The target is the large ribosomal subunit protein uL22 from the PVC group of bacteria, possibly a single domain of it. Its site spans helices and an adjoining loop, where small and nonpolar side chains lie among basic ones. None of the binders here has been made or assayed; structures and binding effects alike are predictions.

The target sequence is: MEVQSELKYARISPLKAQPLARRLKGLSVGEALNIVKATRCKSAALIEKTLKAAVADVENNHKLSAEDFRVKSVAIDAGPGLKRFWSRSRGMVRPVRKRTSHVKVILETEQGGKE

The starting design, a 73-residue minibinder, is: GPERITFDEFIAELKRRLNGNYSERSFERAKRNIRYFFRKVAPDGILVEHLEDDIEIFMALLDDEDVEAYEDQ

Backbone model:
């Protein structure tokens, strides 16, 4: 069983978020939360928000314990540059490059504690 | 070799990989955040198998843009 949550248009560079996202793969929900709470940066806060939304879906919509879930993946995709700028006095458009990211967290049920 | 990396060993390895490409201010800020991370996540040290990922997390944090956004608020 999989549950997912997505935060679109997060104001963070995809490159800066990817190492933390990769670190969370395969961890239990509890371990993943502990890591993002202990990593004091904007990317961790945004991943934490997305992770908590997935946890809330597990508990509120599916009536299951988040303790039985692990992080299947945290995907960081580049979002669009949403800035529209014109400076038509010289015929130039100079967009300000403000990167966005889409953060997608997928939780899955643990497949059992096989060794 | 031990299965765990201490805070001091982690800081030494981070410095080695940065090879002088950091400001003192940014590094001291990162060092405080790393100490907090060790206290919360790895009080007995980081597992050696996690060293590469954890180094990459904190190298990414040394980008002044992300840290400046936190401090400017």
């Amino acid at each position: 069983m999989e549950v997912q949550s997505e935060l679109k248009y997060a104001r963070i560079s995809p490159l800066k978020a990817q190492p933390l996202a990769r670190r969370l793969k395969g961890l239990s929900v509890g371990e993943a939360l502990n890591i993002v709470k202990a990593t004091r940066c904007k990317s961790a806060a945004l991943i934490e928000k997305t992770l908590k939304a997935a946890v809330a879906d597990v508990e509120n919509n599916h009536k299951l314990s988040a303790e039985d879930f692990r992080v299947k993946s945290v995907a960081i995709d580049a979002g669009p540059g949403l800035k529209r700028f014109w400076s038509r006095s010289r015929g130039m458009v100079r967009p300000v490059r403000k990167r966005t990211s889409h953060v997608k967290v997928i939780l899955e049920t643990e497949q059992g504690g096989k060794e | 070799g031990p299965e765990r990396i201490t805070f001091d060993e982690f800081i030494a390895e981070l410095k080695r990989r940065l090879n002088g490409n950091y400001s003192e201010r940014s590094f001291e800020r990162a060092k405080r955040n790393i100490r907090y991370f060790f206290r919360k996540v790895a009080p007995d040290g980081i597992l050696v198998e996690h060293l590469e990922d954890d180094i990459e997390i904190f190298m990414a944090l040394l980008d002044d843009e992300d840290v400046e956004a936190y401090e400017d608020q």

On the binder's helix 2, Y36 and F37 rest against target A38, with Y36 also reaching target R40. Binder K40 meets target N34 and A38, and binder V41 meets target N34 and I35. On helix 3, binder H50 and D54 engage target R23, while binder D53 and E56 pair with target R22. Binder I57 covers target P19 and L20, and binder L61 touches target C41. This design is the current lead at the outset, and each new design is built on the lead and compared with it.

What Y70T does, in the prediction, is leave binding about as it was. The helix 3 tyrosine has no steady partner, and threonine only grazes target W86, so little seems to be at stake. The edit is not kept.

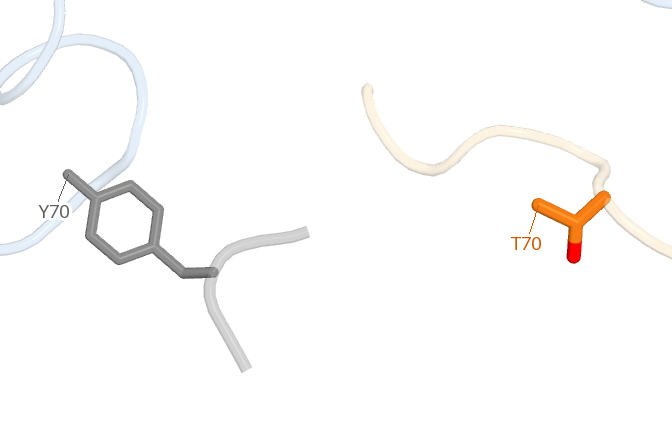
Y70T, with the old binder laid onto the new pose and no target residue near enough to draw; close-ups show old side chains in gray, new ones in orange and target residues in blue. Throughout, dashed lines are the polar contacts of just the one model drawn; the description keeps to bonds found in a majority of the models.

For the D54E variant, the interface is predicted to bind far worse. Both acids form a salt bridge with target R23, so the contacts do not explain the loss. Glutamate's extra methylene may make the pairing harder to accommodate. The lead keeps D54.

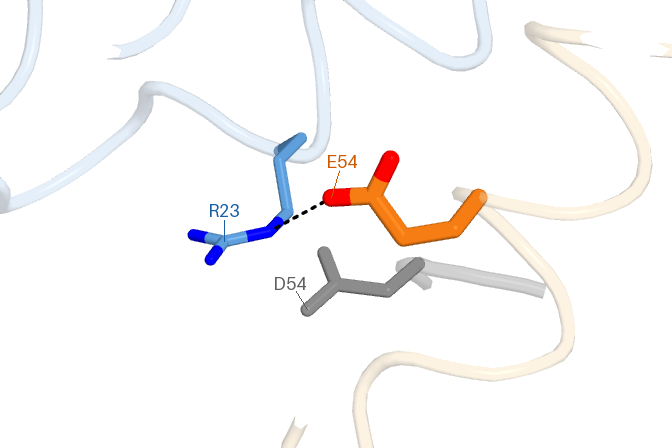
D54E beside target R23.

Due to Y36F/I57M, the modelled interaction is badly undermined. Phenylalanine still lies against target A38 and R40, and methionine keeps target P19 and L20 while adding T39. The missing hydroxyl or the loss of isoleucine's compact branching could be responsible, but the two cannot be separated. Both edits are dropped.

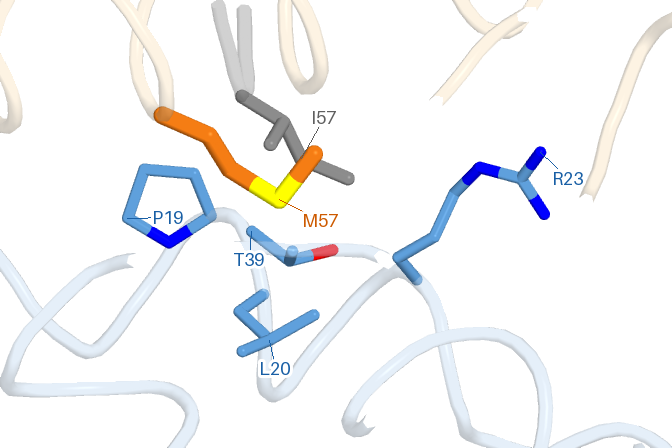
I57M with target P19, L20, R23 and T39.

With L61M/A69V, the binder is predicted to hold the target more tightly. Methionine retains leucine's contact with target C41, and valine brushes target R94 and P95, where alanine had no steady partner. Binder A60 and D63 also gain contacts with target K16, the latter a backbone hydrogen bond. Helix 3 may be settling more fully against the target, though neither edit can claim sole credit. This design becomes the current lead.

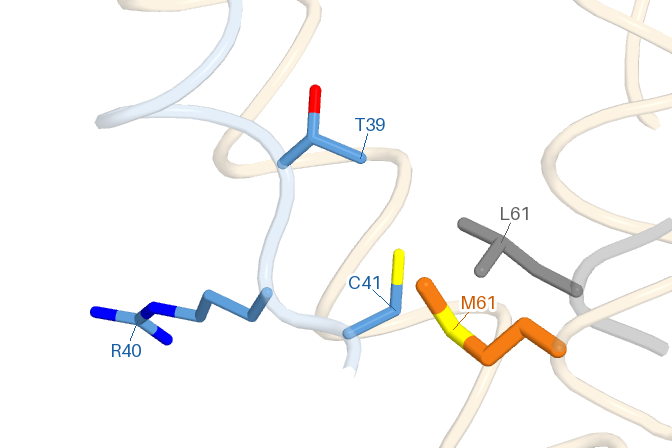
L61M with target T39, R40 and C41.

The computed effect of L14M is roughly neutral for binding. Neither side chain at this helix 1 position makes steady contact with the target. Binder D53 and I57 stop touching target R23, at no evident cost. The lead is unchanged.

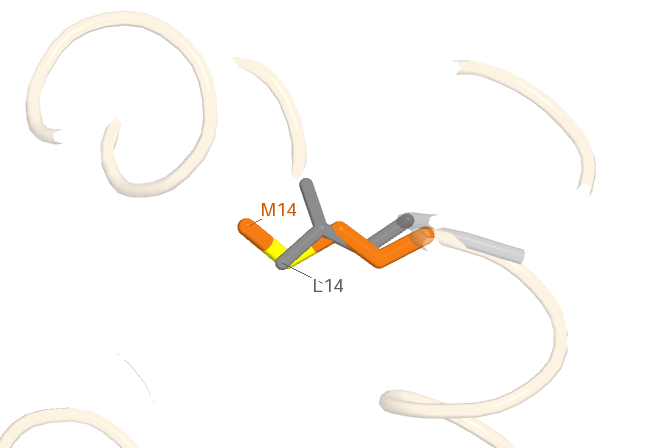
L14M, with no target residue near enough to draw.

The F37Y/D54L/Y70F variant looks, in the model, like a far worse binder than the current lead. Tyrosine 37 adds target T39 to its A38 contact. Leucine cannot replace the salt bridge from binder D54 to target R23, and phenylalanine 70 keeps target R97 but loses V96, both touched by Y70 in the lead. Hydrogen bonds from binder K40 to target N34 and from binder H50 to target R23 also disappear. Stripping R23 of polar partners is a plausible cause, though no edit is isolated and none is kept.

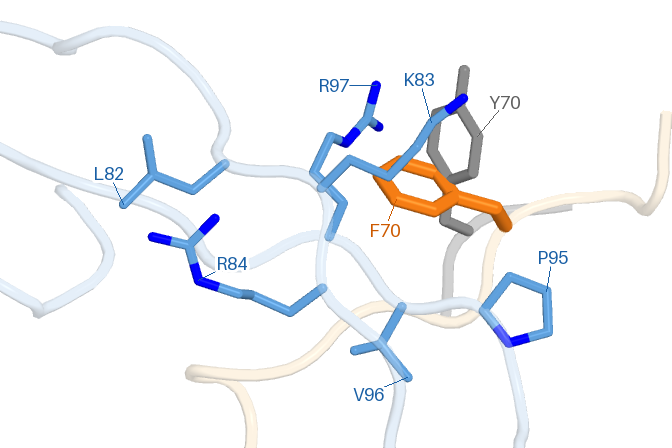
Y70F with target residues including P95, V96 and R97.

What A60Q is expected to do is reduce binding. Glutamine keeps alanine's contact with target K16 and adds a hydrogen bond to the backbone of target L15. That bond may not repay the cost of fitting a longer, polar side chain into this part of helix 3. Alanine stays.

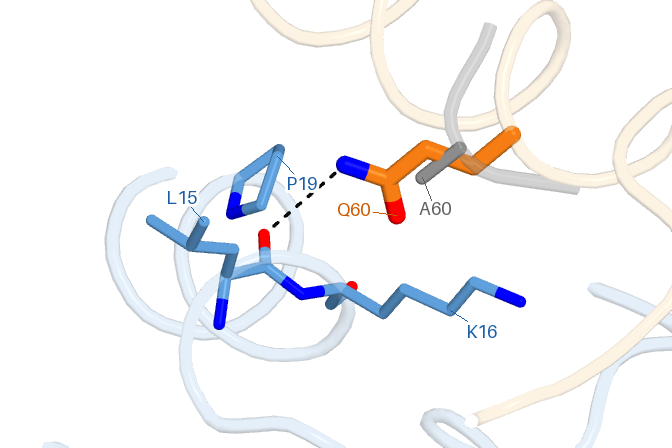
A60Q with target L15, K16 and P19.

For the M61E/Y70P/E71D variant, the modelled interface binds about as well as before. Glutamate 61 still meets target C41 and adds a hydrogen bond to the backbone of target K42. Proline 70 keeps only target R97, position 71 has no steady partner either way, and binder D63 loses its bond to target K16. Gains and losses may cancel, and the edits are not carried forward.

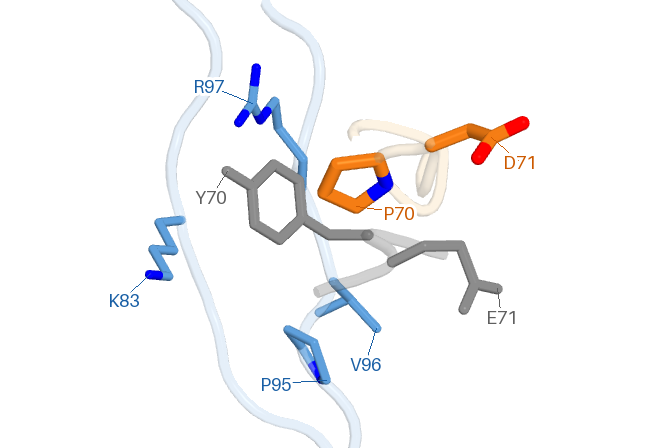
Y70P/E71D with target K83, P95, V96 and R97.

Due to N33E, the predicted interaction is reinforced. Asparagine on helix 2 merely rests against target R40, whereas glutamate keeps that contact and adds a salt bridge. Binder V69 also picks up target W86. Giving the arginine an oppositely charged partner is the likeliest source of the gain, and this design becomes the current lead.

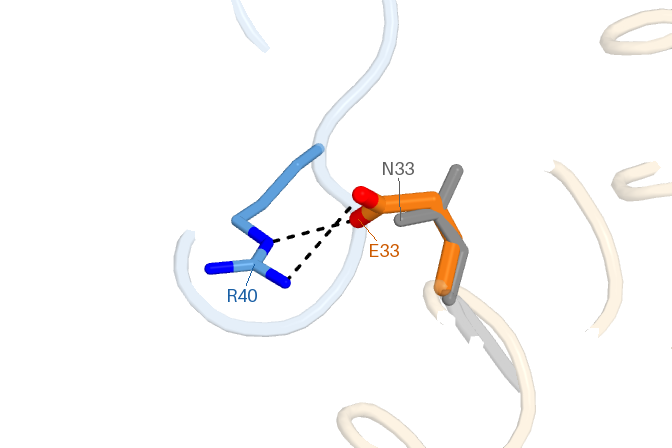
N33E beside target R40.

With S23D, the binder is computed to bind about as tightly. This loop position has no steady target contact before or after, so the new acid has no partner across the interface. Binder F37 gains a contact with target T39, without evident benefit. Serine is retained.

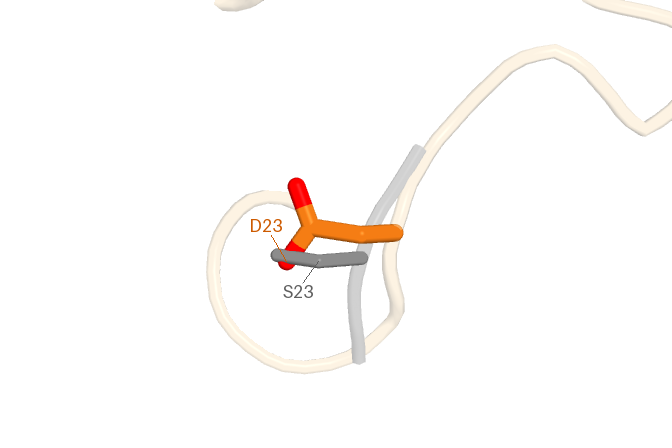
S23D, with no target residue near enough to draw.

The predicted effect of E56A/E65F/V67A is favorable for binding. Alanine 56 stays against target P19 but gives up the salt bridge to target R22. Position 65 loses a faint touch on target K16, and position 67 loses target W86, V96 and K98. The pose shifts: binder D64 forms a salt bridge with target K16, while binder D63 and E68 lose backbone hydrogen bonds to target K16 and R97, respectively. The new seating may outweigh these losses, but which edit brings it about is unresolved. All three enter the current lead.

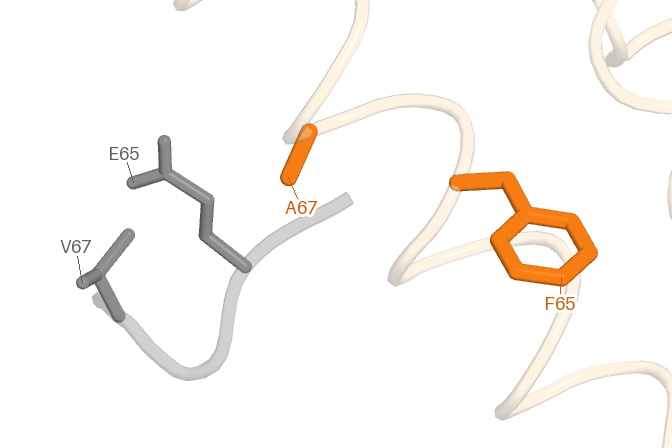
V67A and E65F, with the old binder laid onto the new pose and no target residue near enough to draw.

The F37M variant looks like a far worse binder than the current lead in the prediction. Methionine touches target A38, as the ring does, and adds T39, but binder K40 loses its backbone hydrogen bond to target N34. A flexible chain may support helix 2 less well than a flat, rigid ring. Phenylalanine stays.

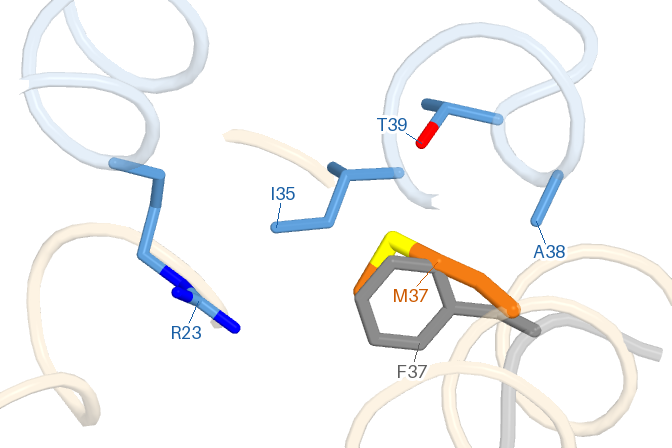
F37M with target R23, I35, A38 and T39.

What E33D/Y36L/D53N does, by computation, is sharply reduce binding. The shorter aspartate 33 touches target R40 without forming the salt bridge, and leucine 36 keeps R40 but loses target A38. Asparagine 53 trades the salt bridge with target R22 for hydrogen bonds to R22 and the target P19 backbone. Losing two charge pairs and some aromatic cover could together explain the drop. The edits are discarded.

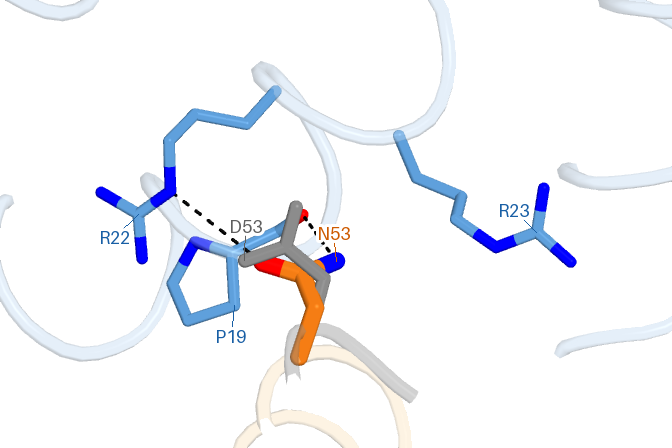
D53N with target P19, R22 and R23.

For the D53E/A60E variant, the interface is expected to bind worse. Glutamate 53 preserves the salt bridge with target R22 but lies against target R23 instead of P19. Glutamate 60 touches target K16 without forming a salt bridge. As with A60Q, extra length at 60 may be unwelcome, though either edit could be responsible. Neither is kept.

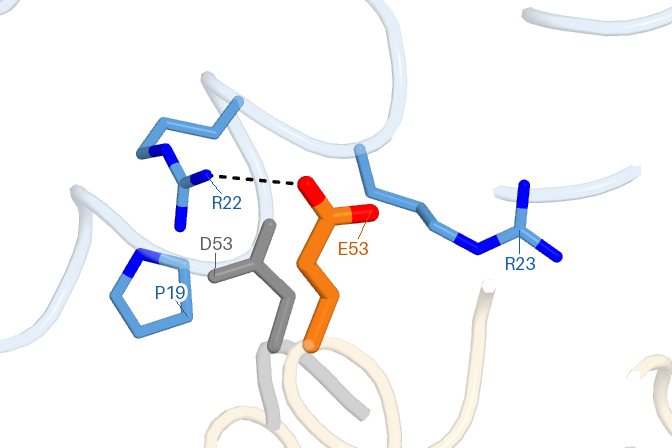
D53E with target P19, R22 and R23.

Due to F37S, the predicted interaction is severely undermined. The model cannot place this binder reliably, so its contacts cannot be read. Replacing the ring on target A38 with a small polar group presumably removes an anchor. The lead stands.

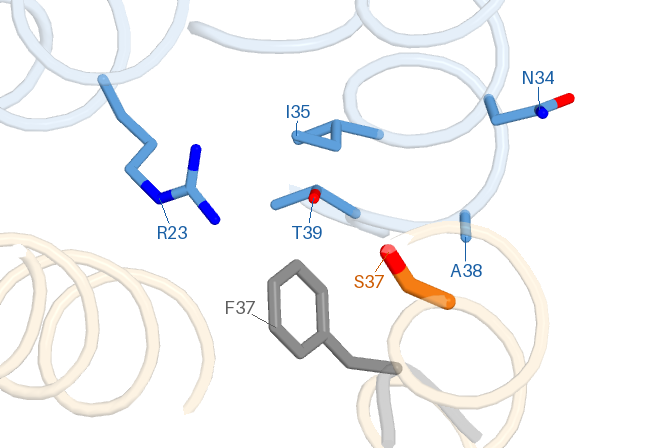
F37S with target R23, N34, I35, A38 and T39.

With F37W/M61F/D64L, the binder appears in the model to bind far less tightly. Tryptophan keeps target A38 and adds contact and a hydrogen bond with target T39. Phenylalanine 61 reaches target R40 as well as C41, while binder E33 no longer rests against R40. Leucine 64 gives up the salt bridge to target K16. Crowding by the rings and the lost charge are both possible causes, and the edits are dropped.

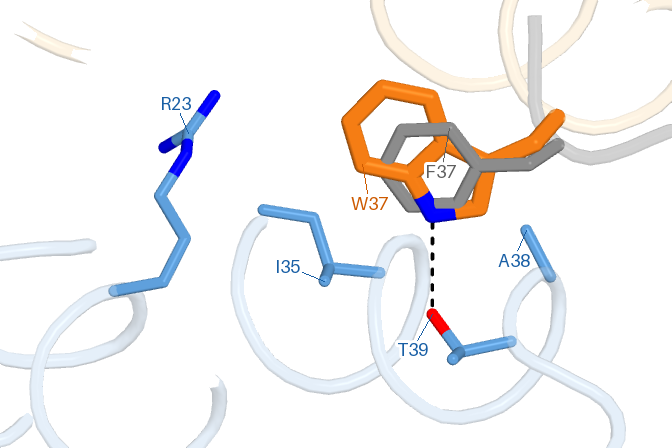
F37W with target R23, I35, A38 and T39.

The modelled effect of Y36K is strongly unfavorable for binding. Tyrosine spans target A38 and R40, whereas lysine finds no steady partner, and binder K40 loses its hold on target N34 and A38. New contacts along helix 3 do not compensate. The ring probably helps seat helix 2, and a positive charge may also be repelled by target R40. Tyrosine stays.

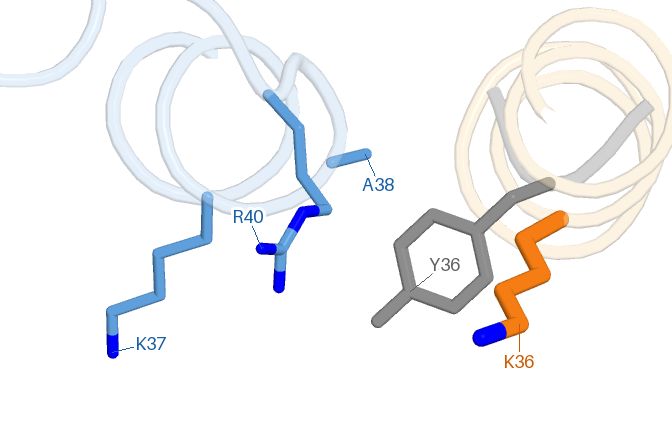
Y36K with target K37, A38 and R40.

The E33D/D53A/D54L variant looks, computationally, like a far worse binder than the current lead. No dependable pose emerges. The edits shorten the acid facing target R40 and remove those paired with target R22 and R23, which suggests that these charge pairs matter collectively. The edits are not kept.

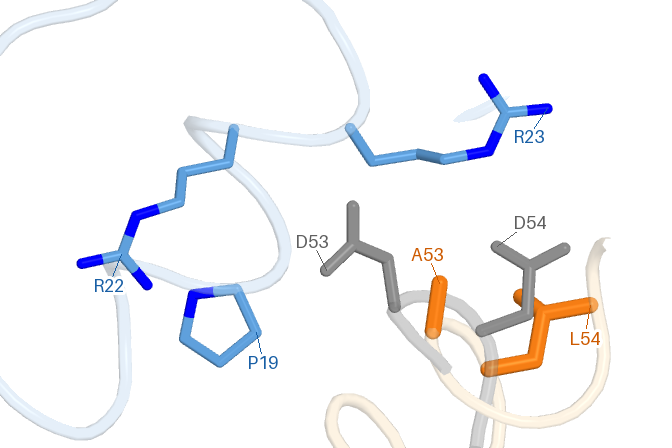
D53A/D54L with target P19, R22 and R23.

The best design overall carries N33E/E56A/L61M/E65F/V67A/A69V. It is predicted to bind far better than the starting design, with a confidently modelled interface.

Its sequence is: GPERITFDEFIAELKRRLNGNYSERSFERAKREIRYFFRKVAPDGILVEHLEDDIAIFMAMLDDFDAEVYEDQ

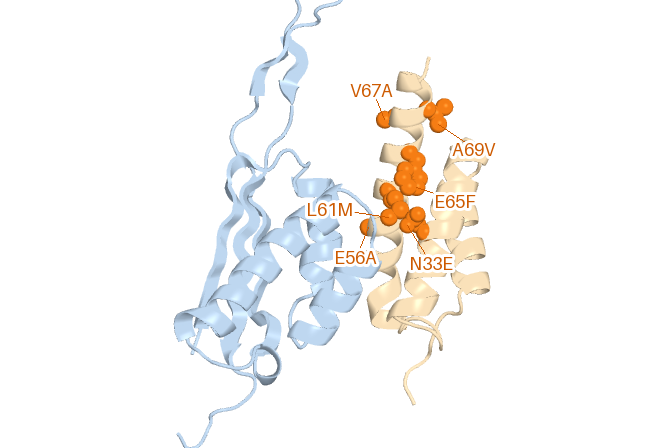
The final complex, with the target in pale blue, the binder in pale orange and side chains that differ from the start as orange spheres.

The predictions favor a binder with a close-fitting nonpolar center and acids placed against the target's basic residues. On helix 2, they favor F37 and Y36 over target A38, with binder K40 and V41 alongside target N34. On helix 3, the best design sets I57 on target P19 and L20, M61 on target C41, and small alanines at 56 and 60. Among the acids, length appears to matter as well as charge: glutamate at 33 for target R40, and aspartate at 54 for target R23, supported by binder H50. Binder D53 pairs with target R22, and binder D63 and D64 both pair with target K16, though none of these three is tested alone.

The predictions argue against replacing F37 or Y36, lengthening the side chain at 54 or 60, and removing several salt bridges at once. Binder positions 14, 23 and 70 seem to tolerate change but offer no evident gain. An added contact or hydrogen bond is not enough in itself, since several designs acquire one and are still predicted to bind worse.